Engineer: The target is calcyphosin, with this sequence: MDAVDATIERLRAECLSRGVSGIQSLARFFRRLDQDKSRALDARELRRGLAELGMALDEAEAEGMCKRWDRDGSGTLDLEEFLRALRPPMSQAREAIIAAAFAKLDRNGDGVVTVDDLREVYSGRAHPKVRSGEWTEDEVLRHFLDNFDSPEKDGQVTLAEFQDYYSGLSTSMDTDEEFVAMMTHAWQL

The starting minibinder is: DEEEWRKEFSFFFLFFLFLFFEYNGDDSELFKKIWRAYRAGRDNPEGVEKFYELYDEFMERLQ

Structure prediction before any mutation:
């Protein structure tokens, strides 16, 4: 195990120690920092962002990470590759069922799930706040999507955001069979 | 119809899981109860009532 691998494993463990949503929370934080959609962080930005989350990263570690995930030779790390590396490892079976669930919702194949997509498959009518009249059905569906949607809350969820959430949740389930069964039933696969 | 009902129930389960992991992400026994109740409710209408009772108990704990 090289030093960069050890660093990423430490960061992942720190995220997961905060709960199954810890990976998603870090991903949402860094995507928010990337408001210009550059998809790139230099070592200073990486260290500062992690320090705001209470995670220590020294200069050598940050430079090593930027070099590892430097897709374009700029000396900056690719944000989405970094976030992908933080996800807990998953079996092919778990990755496949997550992709299948997203694909069912993304009916036009454009890589983005919206309230309209969700409405075609689900109904919020049974939710207690909809039954009480406090929320409309669309508001419930929108609130659900907001749990995935990180930077802009624009009602659009990407596969990467979907994967950030389910990779964390995956750590709460011991077997592939149970995870696959849960996803299959919940997403009507 | 049955298909519309399944859309409503499946979504409520997904929504409940988000709330559950936000609040109780480490409680594997409660997670298993939620999952079993959901599964029973998809196969048996009486199971739907048990699922909603579990949700109501969970929401009272948040208060």
């Amino acid at each position: 195990m090289d030093a960069v691998d050890a660093t990423i494993e430490r960061l992942r463990a720190e995220c997961l120690s905060r709960g199954v949503s810890g990976i998603q929370s870090l991903a949402r934080f860094f995507r928010r920092l990337d408001q210009d959609k550059s998809r790139a962080l230099d070592a200073r930005e990486l260290r500062r962002g992690l320090a705001e989350l209470g995670m220590a990263l020294d200069e050598a570690e940050a430079e090593g990470m930027c070099k590892r995930w430097d897709r374009d030779g700029s000396g900056t790390l690719d944000l989405e590759e970094f976030l992908r590396a933080l996800r807990p490892p998953m079996s092919q079976a778990r990755e496949a069922i997550i992709a299948a669930a997203f694909a069912k919702l993304d009916r036009n194949g454009d890589g983005v799930v919206t309230v309209d997509d969700l409405r075609e498959v689900y109904s919020g009518r049974a939710h207690p706040k909809v039954r009480s009249g406090e929320w409309t059905e669309d508001e419930v569906l929108r609130h659900f999507l907001d749990n995935f949607d990180s930077p802009e809350k624009d009602g659009q969820v990407t596969l990467a955001e979907f994967q950030d959430y389910y990779s964390g949740l995956s750590t709460s389930m011991d077997t592939d069979e149970e995870f696959v069964a849960m996803m299959t039933h919940a997403w009507q696969l | 119809d049955e298909e519309e009902w399944r859309k409503e129930f499946s979504f409520f389960f997904l929504f409940f899981l988000f709330l559950f992991f936000e609040y109780n992400g480490d409680d594997s026994e409660l997670f298993k109860k939620i999952w079993r109740a959901y599964r029973a409710g998809r196969d048996n209408p009486e199971g739907v009532e048990k699922f909603y009772e579990l949700y109501d108990e969970f929401m009272e704990r948040l208060q």

Analyst: Every structure and effect on binding here is predicted by computation, not measured.

Engineer: What about Phe12Thr with Arg42Ile? In binder helix 1, Phe12 rests against target His127 and Pro128; in helix 2, Arg42 hydrogen-bonds to target His185's backbone.

Analyst: This mutant ranks far higher and becomes the running best. Thr12 just grazes target Ala126, Ile42 leans on His185, and binder Lys7 gains a backbone hydrogen bond with target Ser123. Shedding bulk may let the binder settle closer, but neither replacement can be credited separately.

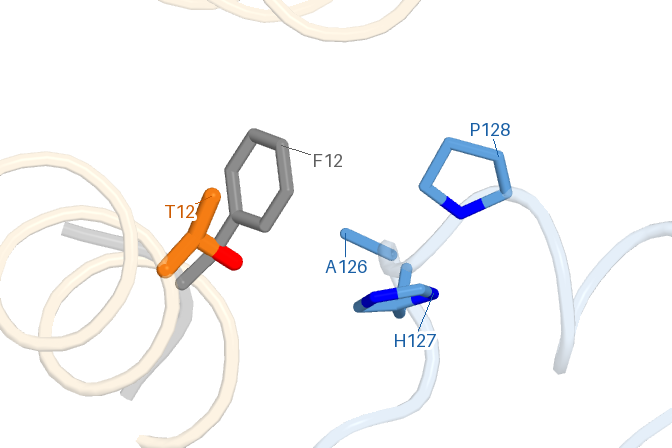
Phe12Thr beside target Ala126, His127 and Pro128, with the old side chain gray, the new orange and the target blue. Only one of the repeated predictions is pictured each time, with dashes for its possible hydrogen bonds; the description keeps to bonds found in a majority of the models.

Engineer: And adding Ser10Leu, Phe15Trp and Phe31Leu? In helix 1, Ser10 touches target Tyr122, and Phe15 meets His127 and Phe144; helix 2's Phe31 contacts Met173.

Analyst: It is a better predicted binder, so all three carry forward. Leu10 additionally reaches target Gln188 and Trp15 reaches Val140, while Leu31 only brushes Glu178. Broader packing along helix 1 may contribute.

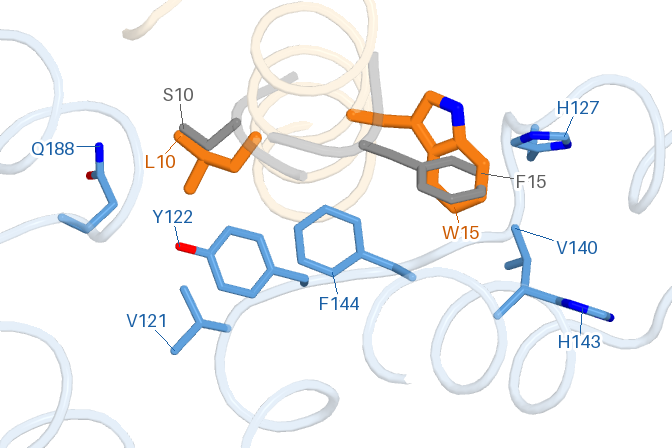
Phe15Trp and Ser10Leu near target Tyr122, His127, Val140, Phe144 and Gln188.

Engineer: Phe11Tyr, Leu17Val and Phe18Tyr, all in helix 1? Phe11 nestles among target Tyr122, Val140, Leu141 and Phe144; Leu17 touches Met182; Phe18 meets Phe144, Asn147 and Tyr165.

Analyst: That ranks far lower than the running best. The binder shifts: Tyr11 loses target Leu141 and Phe144, Val17 moves to Leu169, and Tyr18 hydrogen-bonds to Asn147. Hydroxyls may suit these greasy sites poorly, though the effects are entangled.

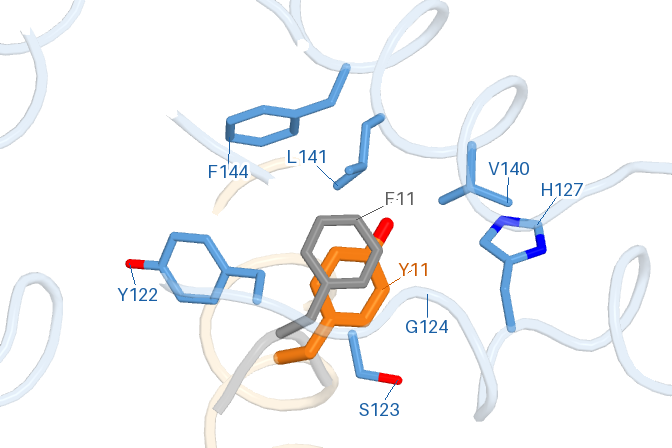
Phe11Tyr among target Tyr122, Val140, Leu141 and Phe144.

Engineer: How does Phe21Met fare alone? This helix 1 ring lies against target Leu169 and Met173.

Analyst: Much lower in rank. Met21 keeps target Leu169 and reaches Val20, Ser21, Tyr165 and Gly168, but leaves Met173, and binder Phe18 loses target Tyr165. A flexible chain probably cannot substitute for the flat, rigid ring.

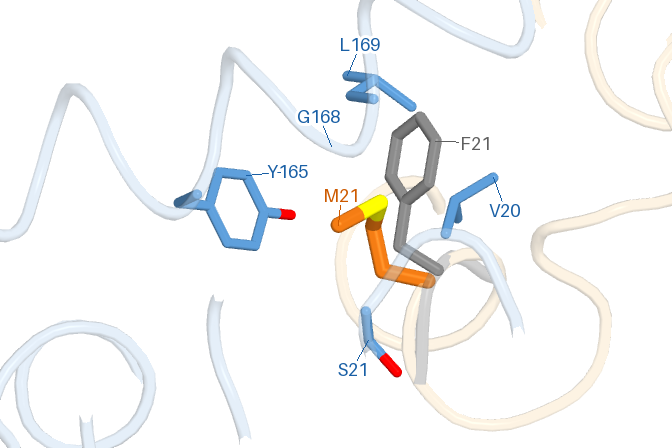
Phe21Met near target Val20, Tyr165 and Leu169, with the old binder overlaid on the new pose.

Engineer: Glu8Arg with Leu17Tyr? Helix 1's Glu8 sits against target Arg125 and Ala126, and Leu17 against Met182.

Analyst: The mutant is a far poorer predicted binder, with no reliable placement on the target. Arg8 could be repelled by target Arg125, or Tyr17 could be too bulky.

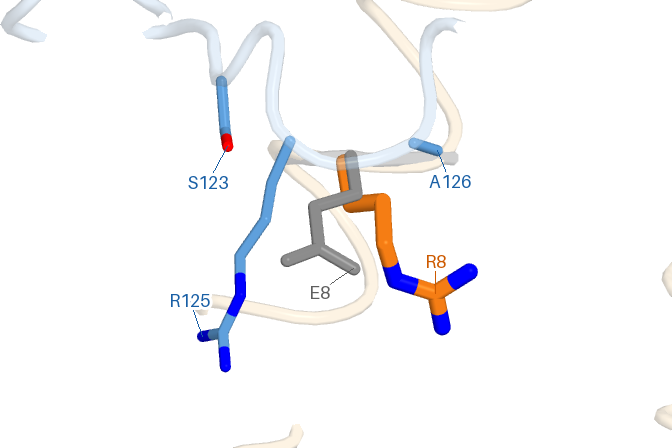
Glu8Arg beside target Ser123, Arg125 and Ala126.

Engineer: Take Leu10Ser, Phe21Gln and Ser28Lys. Leu10 contacts target Tyr122 and Gln188, Phe21 covers Leu169 and Met173, and helix 2's Ser28 has no lasting partner.

Analyst: Together they rank far lower. Ser10 hydrogen-bonds to target Gln188 and Lys28 forms a salt bridge with Asp174, but Gln21 leaves Met173. The polar gains presumably cannot repay the lost hydrophobic packing.

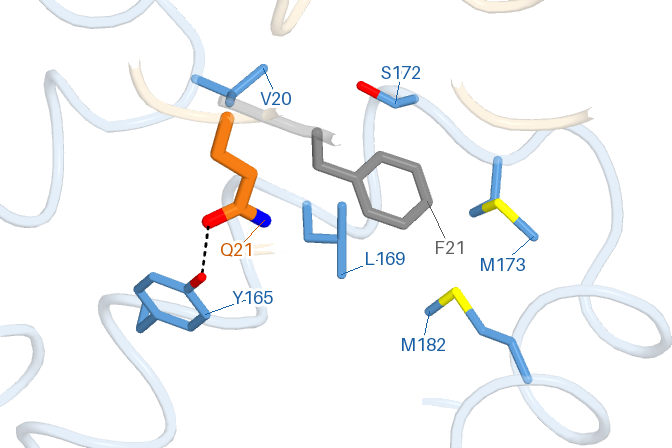
Phe21Gln near target Val20, Tyr165, Leu169 and Met173.

Engineer: What of Leu10Ile and Glu22Leu? Leu10 lies on target Tyr122 and Gln188, while Glu22, also in helix 1, hydrogen-bonds to target Ser21.

Analyst: The ranking falls sharply. Ile10 adds target Ala186, but Leu22 finds no stable partner, and binder Glu4 and Arg6 lose hydrogen bonds to target Ser123 and Gln188. Weaker polar anchoring may be responsible.

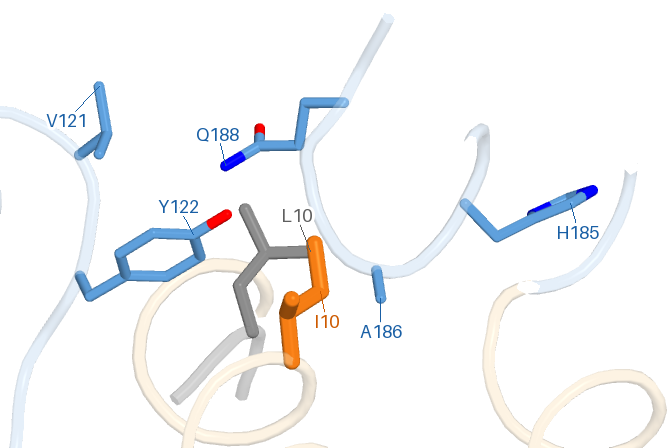
Leu10Ile beside target Tyr122, Ala186 and Gln188.

Engineer: Phe21Leu with Tyr38Val? Phe21 meets target Leu169 and Met173; helix 2's Tyr38 hydrogen-bonds to His185 and Gln188.

Analyst: This is a much poorer predicted binder. Leu21 touches target Val20, Tyr165 and Leu169 but misses Met173, and Val38 loses hold of the target. Valine has neither tyrosine's reach nor its hydroxyl, so both replacements may cost something.

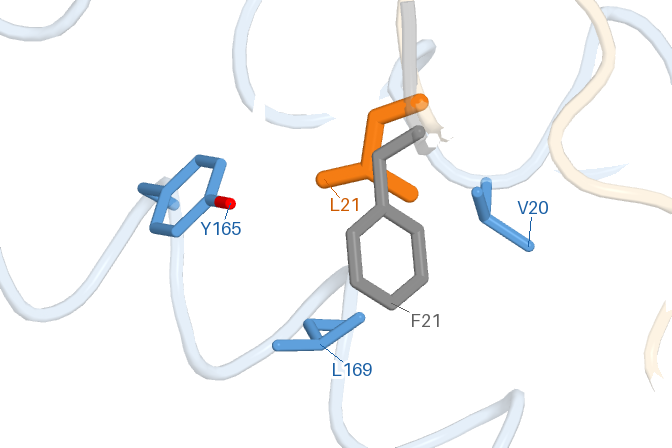
Phe21Leu near target Val20, Tyr165 and Leu169, with the old binder overlaid on the new pose.

Engineer: And Trp15Glu? The tryptophan lies against target His127, Val140 and Phe144.

Analyst: It ranks higher and becomes the running best. Glu15 gives up that packing and hydrogen-bonds to target His127. A carboxylate can accept a hydrogen bond from histidine, which apparently serves this position better than a large ring.

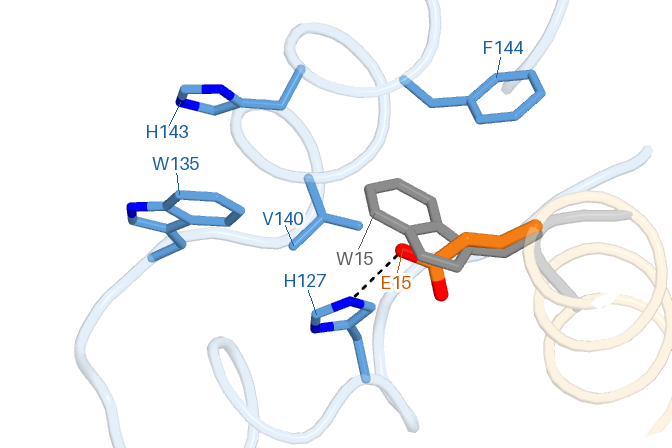
Trp15Glu near target His127, Val140 and Phe144.

Engineer: Glu8Asp with Phe13Ile? Glu8 forms a salt bridge with target Arg125, and helix 1's Phe13 rests on His185 and Ala186.

Analyst: They rank far below the running best, and the complex becomes uncertain. Aspartate keeps the charge but may fall short of target Arg125, while isoleucine may cover less surface than the ring.

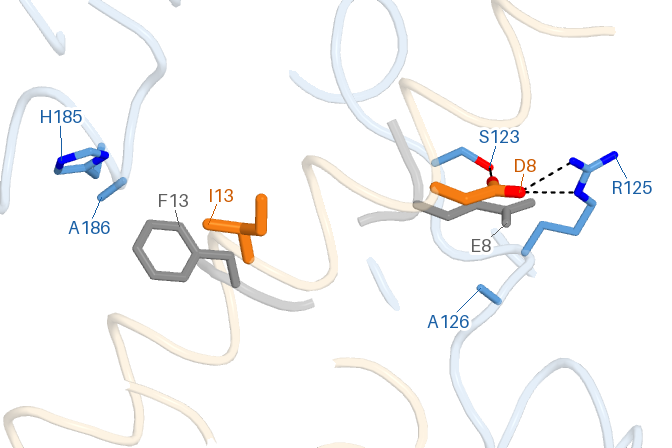
Glu8Asp and Phe13Ile near target Arg125, His185 and Ala186.

Engineer: What does Arg6Tyr do? Arg6, early in helix 1, hydrogen-bonds to target Gln188.

Analyst: It makes a far poorer predicted binder. Tyr6 only skims target Gln188, and binder Tyr38 also loses its hydrogen bond there. Arginine's long, flexible donor may support a small polar network.

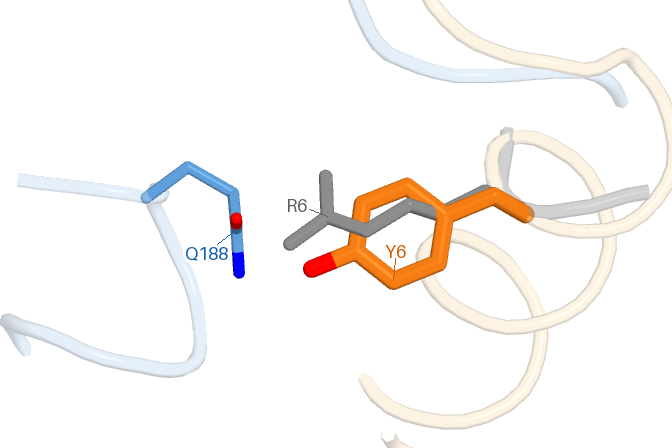
Arg6Tyr beside target Gln188.

Engineer: Consider Arg6Asn, Lys7Gln and Phe18Leu. Arg6 bonds to target Gln188, neighboring Lys7 lies along Val121, Tyr122 and Ser123, and Phe18 meets Phe144, Asn147, Phe148 and Tyr165.

Analyst: That mutant ranks much lower, without a trustworthy bound arrangement. Asparagine may be too short, and leucine may underfill the aromatic pocket; the contribution of Gln7 is unclear.

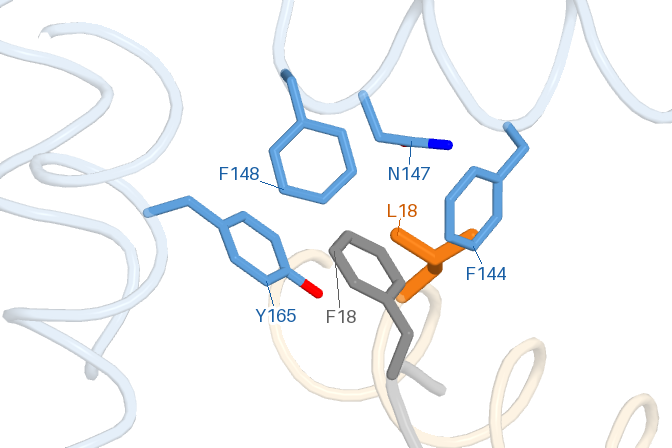
Phe18Leu among target Phe144, Asn147, Phe148 and Tyr165.

Engineer: Leu17Lys by itself? Leu17 now makes only slight contact with target Met182 and Ala186.

Analyst: The rank drops steeply, and no dependable pose emerges. Such light contacts do not explain that, although a charge beside this nonpolar patch could be costly.

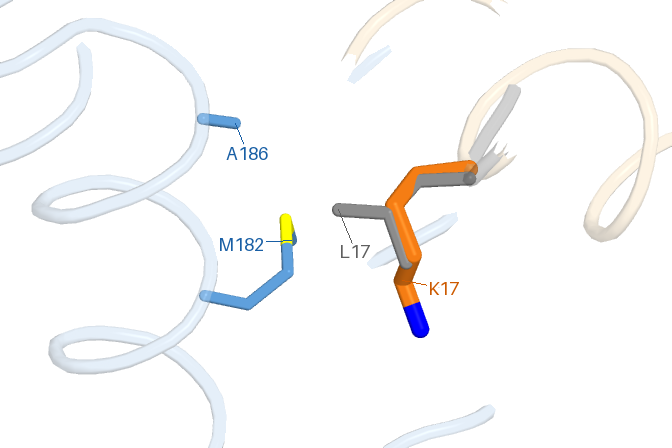
Leu17Lys near target Met182 and Ala186, with the mutant overlaid on the earlier pose.

Engineer: Glu4Asp, Phe18Trp and Tyr55Val? Helix 1's Glu4 hydrogen-bonds to target Ser123 and pairs with Arg125, Phe18 fills the aromatic pocket, and helix 3's Tyr55 touches Pro128.

Analyst: The result is a far poorer predicted binder whose position is unresolved. Tryptophan might crowd the pocket, and the shorter Asp4 and Val55 might miss their partners.

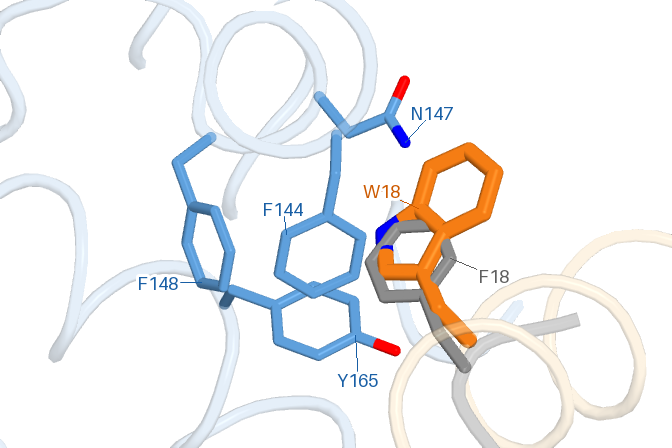
Phe18Trp among target Phe144, Asn147, Phe148 and Tyr165.

Engineer: How about Phe11Thr and Phe18Arg? Both rings touch target Phe144, with Phe11 also reaching Val140 and Leu141, and Phe18 reaching Phe148 and Tyr165.

Analyst: The pair ranks far lower and yields no convincing complex. Threonine probably leaves a cavity, while arginine would bury a charge among aromatic rings.

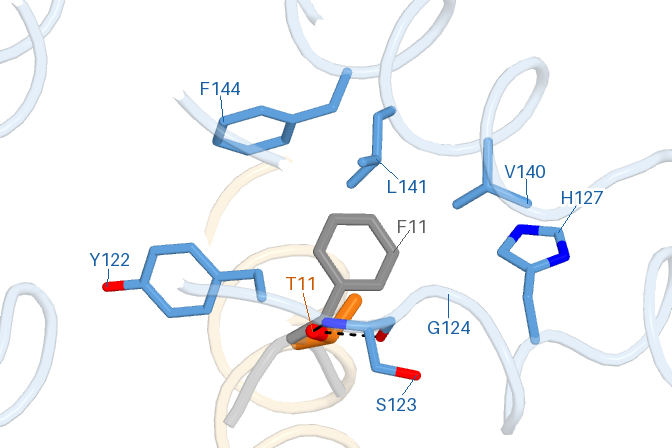
Phe11Thr among target Tyr122, Val140, Leu141 and Phe144.

Engineer: Glu4Leu with Glu15Arg? Glu4 engages target Ser123 and Arg125, though close to the like-charged Glu137; Glu15 hydrogen-bonds to His127.

Analyst: Here the ranking is much lower, with the docking left in doubt. Leucine would remove that repulsion but also the salt bridge, and arginine cannot mimic glutamate as a hydrogen-bond acceptor. Either could matter.

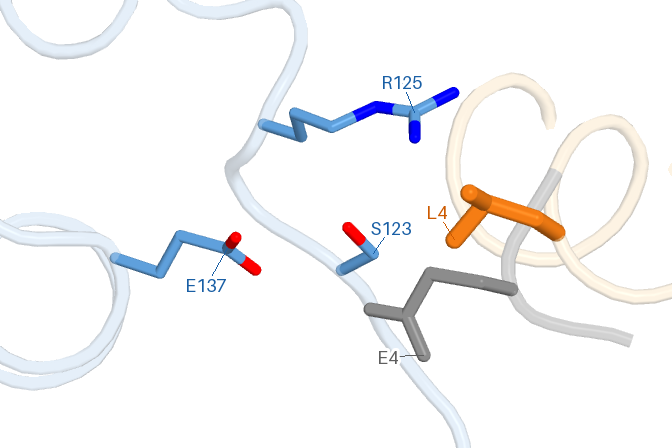
Glu4Leu near target Ser123, Arg125 and Glu137.

Engineer: And Leu31Lys? This helix 2 leucine hardly reaches target Glu178.

Analyst: It is a much poorer predicted binder. Lys31 forms no persistent target contact, despite its opposite charge, and binder Arg6 and Tyr38 lose their hydrogen bonds to target Gln188. Local contacts offer little explanation; perhaps a nonpolar residue here steadies the binder's fold.

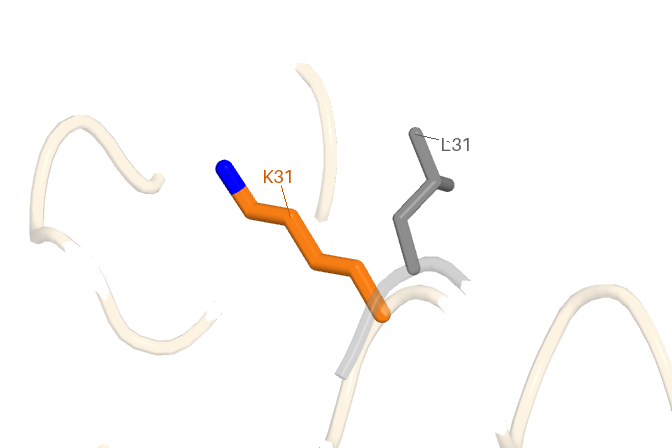
Leu31Lys, with the old binder overlaid on the new pose and no target residue close enough to draw.

Engineer: Which design is best overall?

Analyst: The Trp15Glu mutant, which carries Ser10Leu, Phe12Thr, Phe15Glu, Phe31Leu and Arg42Ile relative to the start. It ranks far above that design, with a confidently predicted interface: DEEEWRKEFLFTFLEFLFLFFEYNGDDSELLKKIWRAYRAGIDNPEGVEKFYELYDEFMERLQ

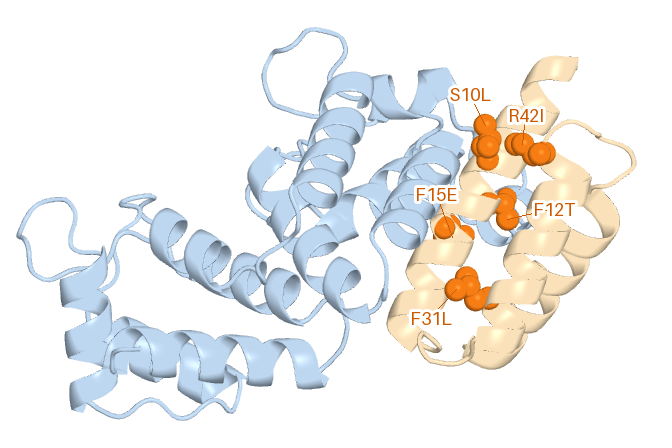
The whole final complex, with the target pale blue, the binder pale orange and the changed side chains as orange spheres.

Engineer: What does this target want from a binder?

Analyst: The predictions favor a hydrophobic face on helix 1: binder Phe11, Leu14 and Phe18 around target Phe144, Phe21 against Leu169 and Met173, and Leu10 and Phe13 alongside. From helix 2, Trp35 and Tyr38 cover target His185.

Around that core, they favor polar side chains with enough reach: binder Glu4 and Glu8 for target Arg125, Glu15 for His127, and Arg6 and Tyr38 for Gln188.

They disfavor lysine at binder positions 17 and 31, tyrosine at 6, and losing the ring at 21. Replacing Phe11 or Phe18, or shortening Glu4 or Glu8, also looks risky, though those changes only appear in combinations.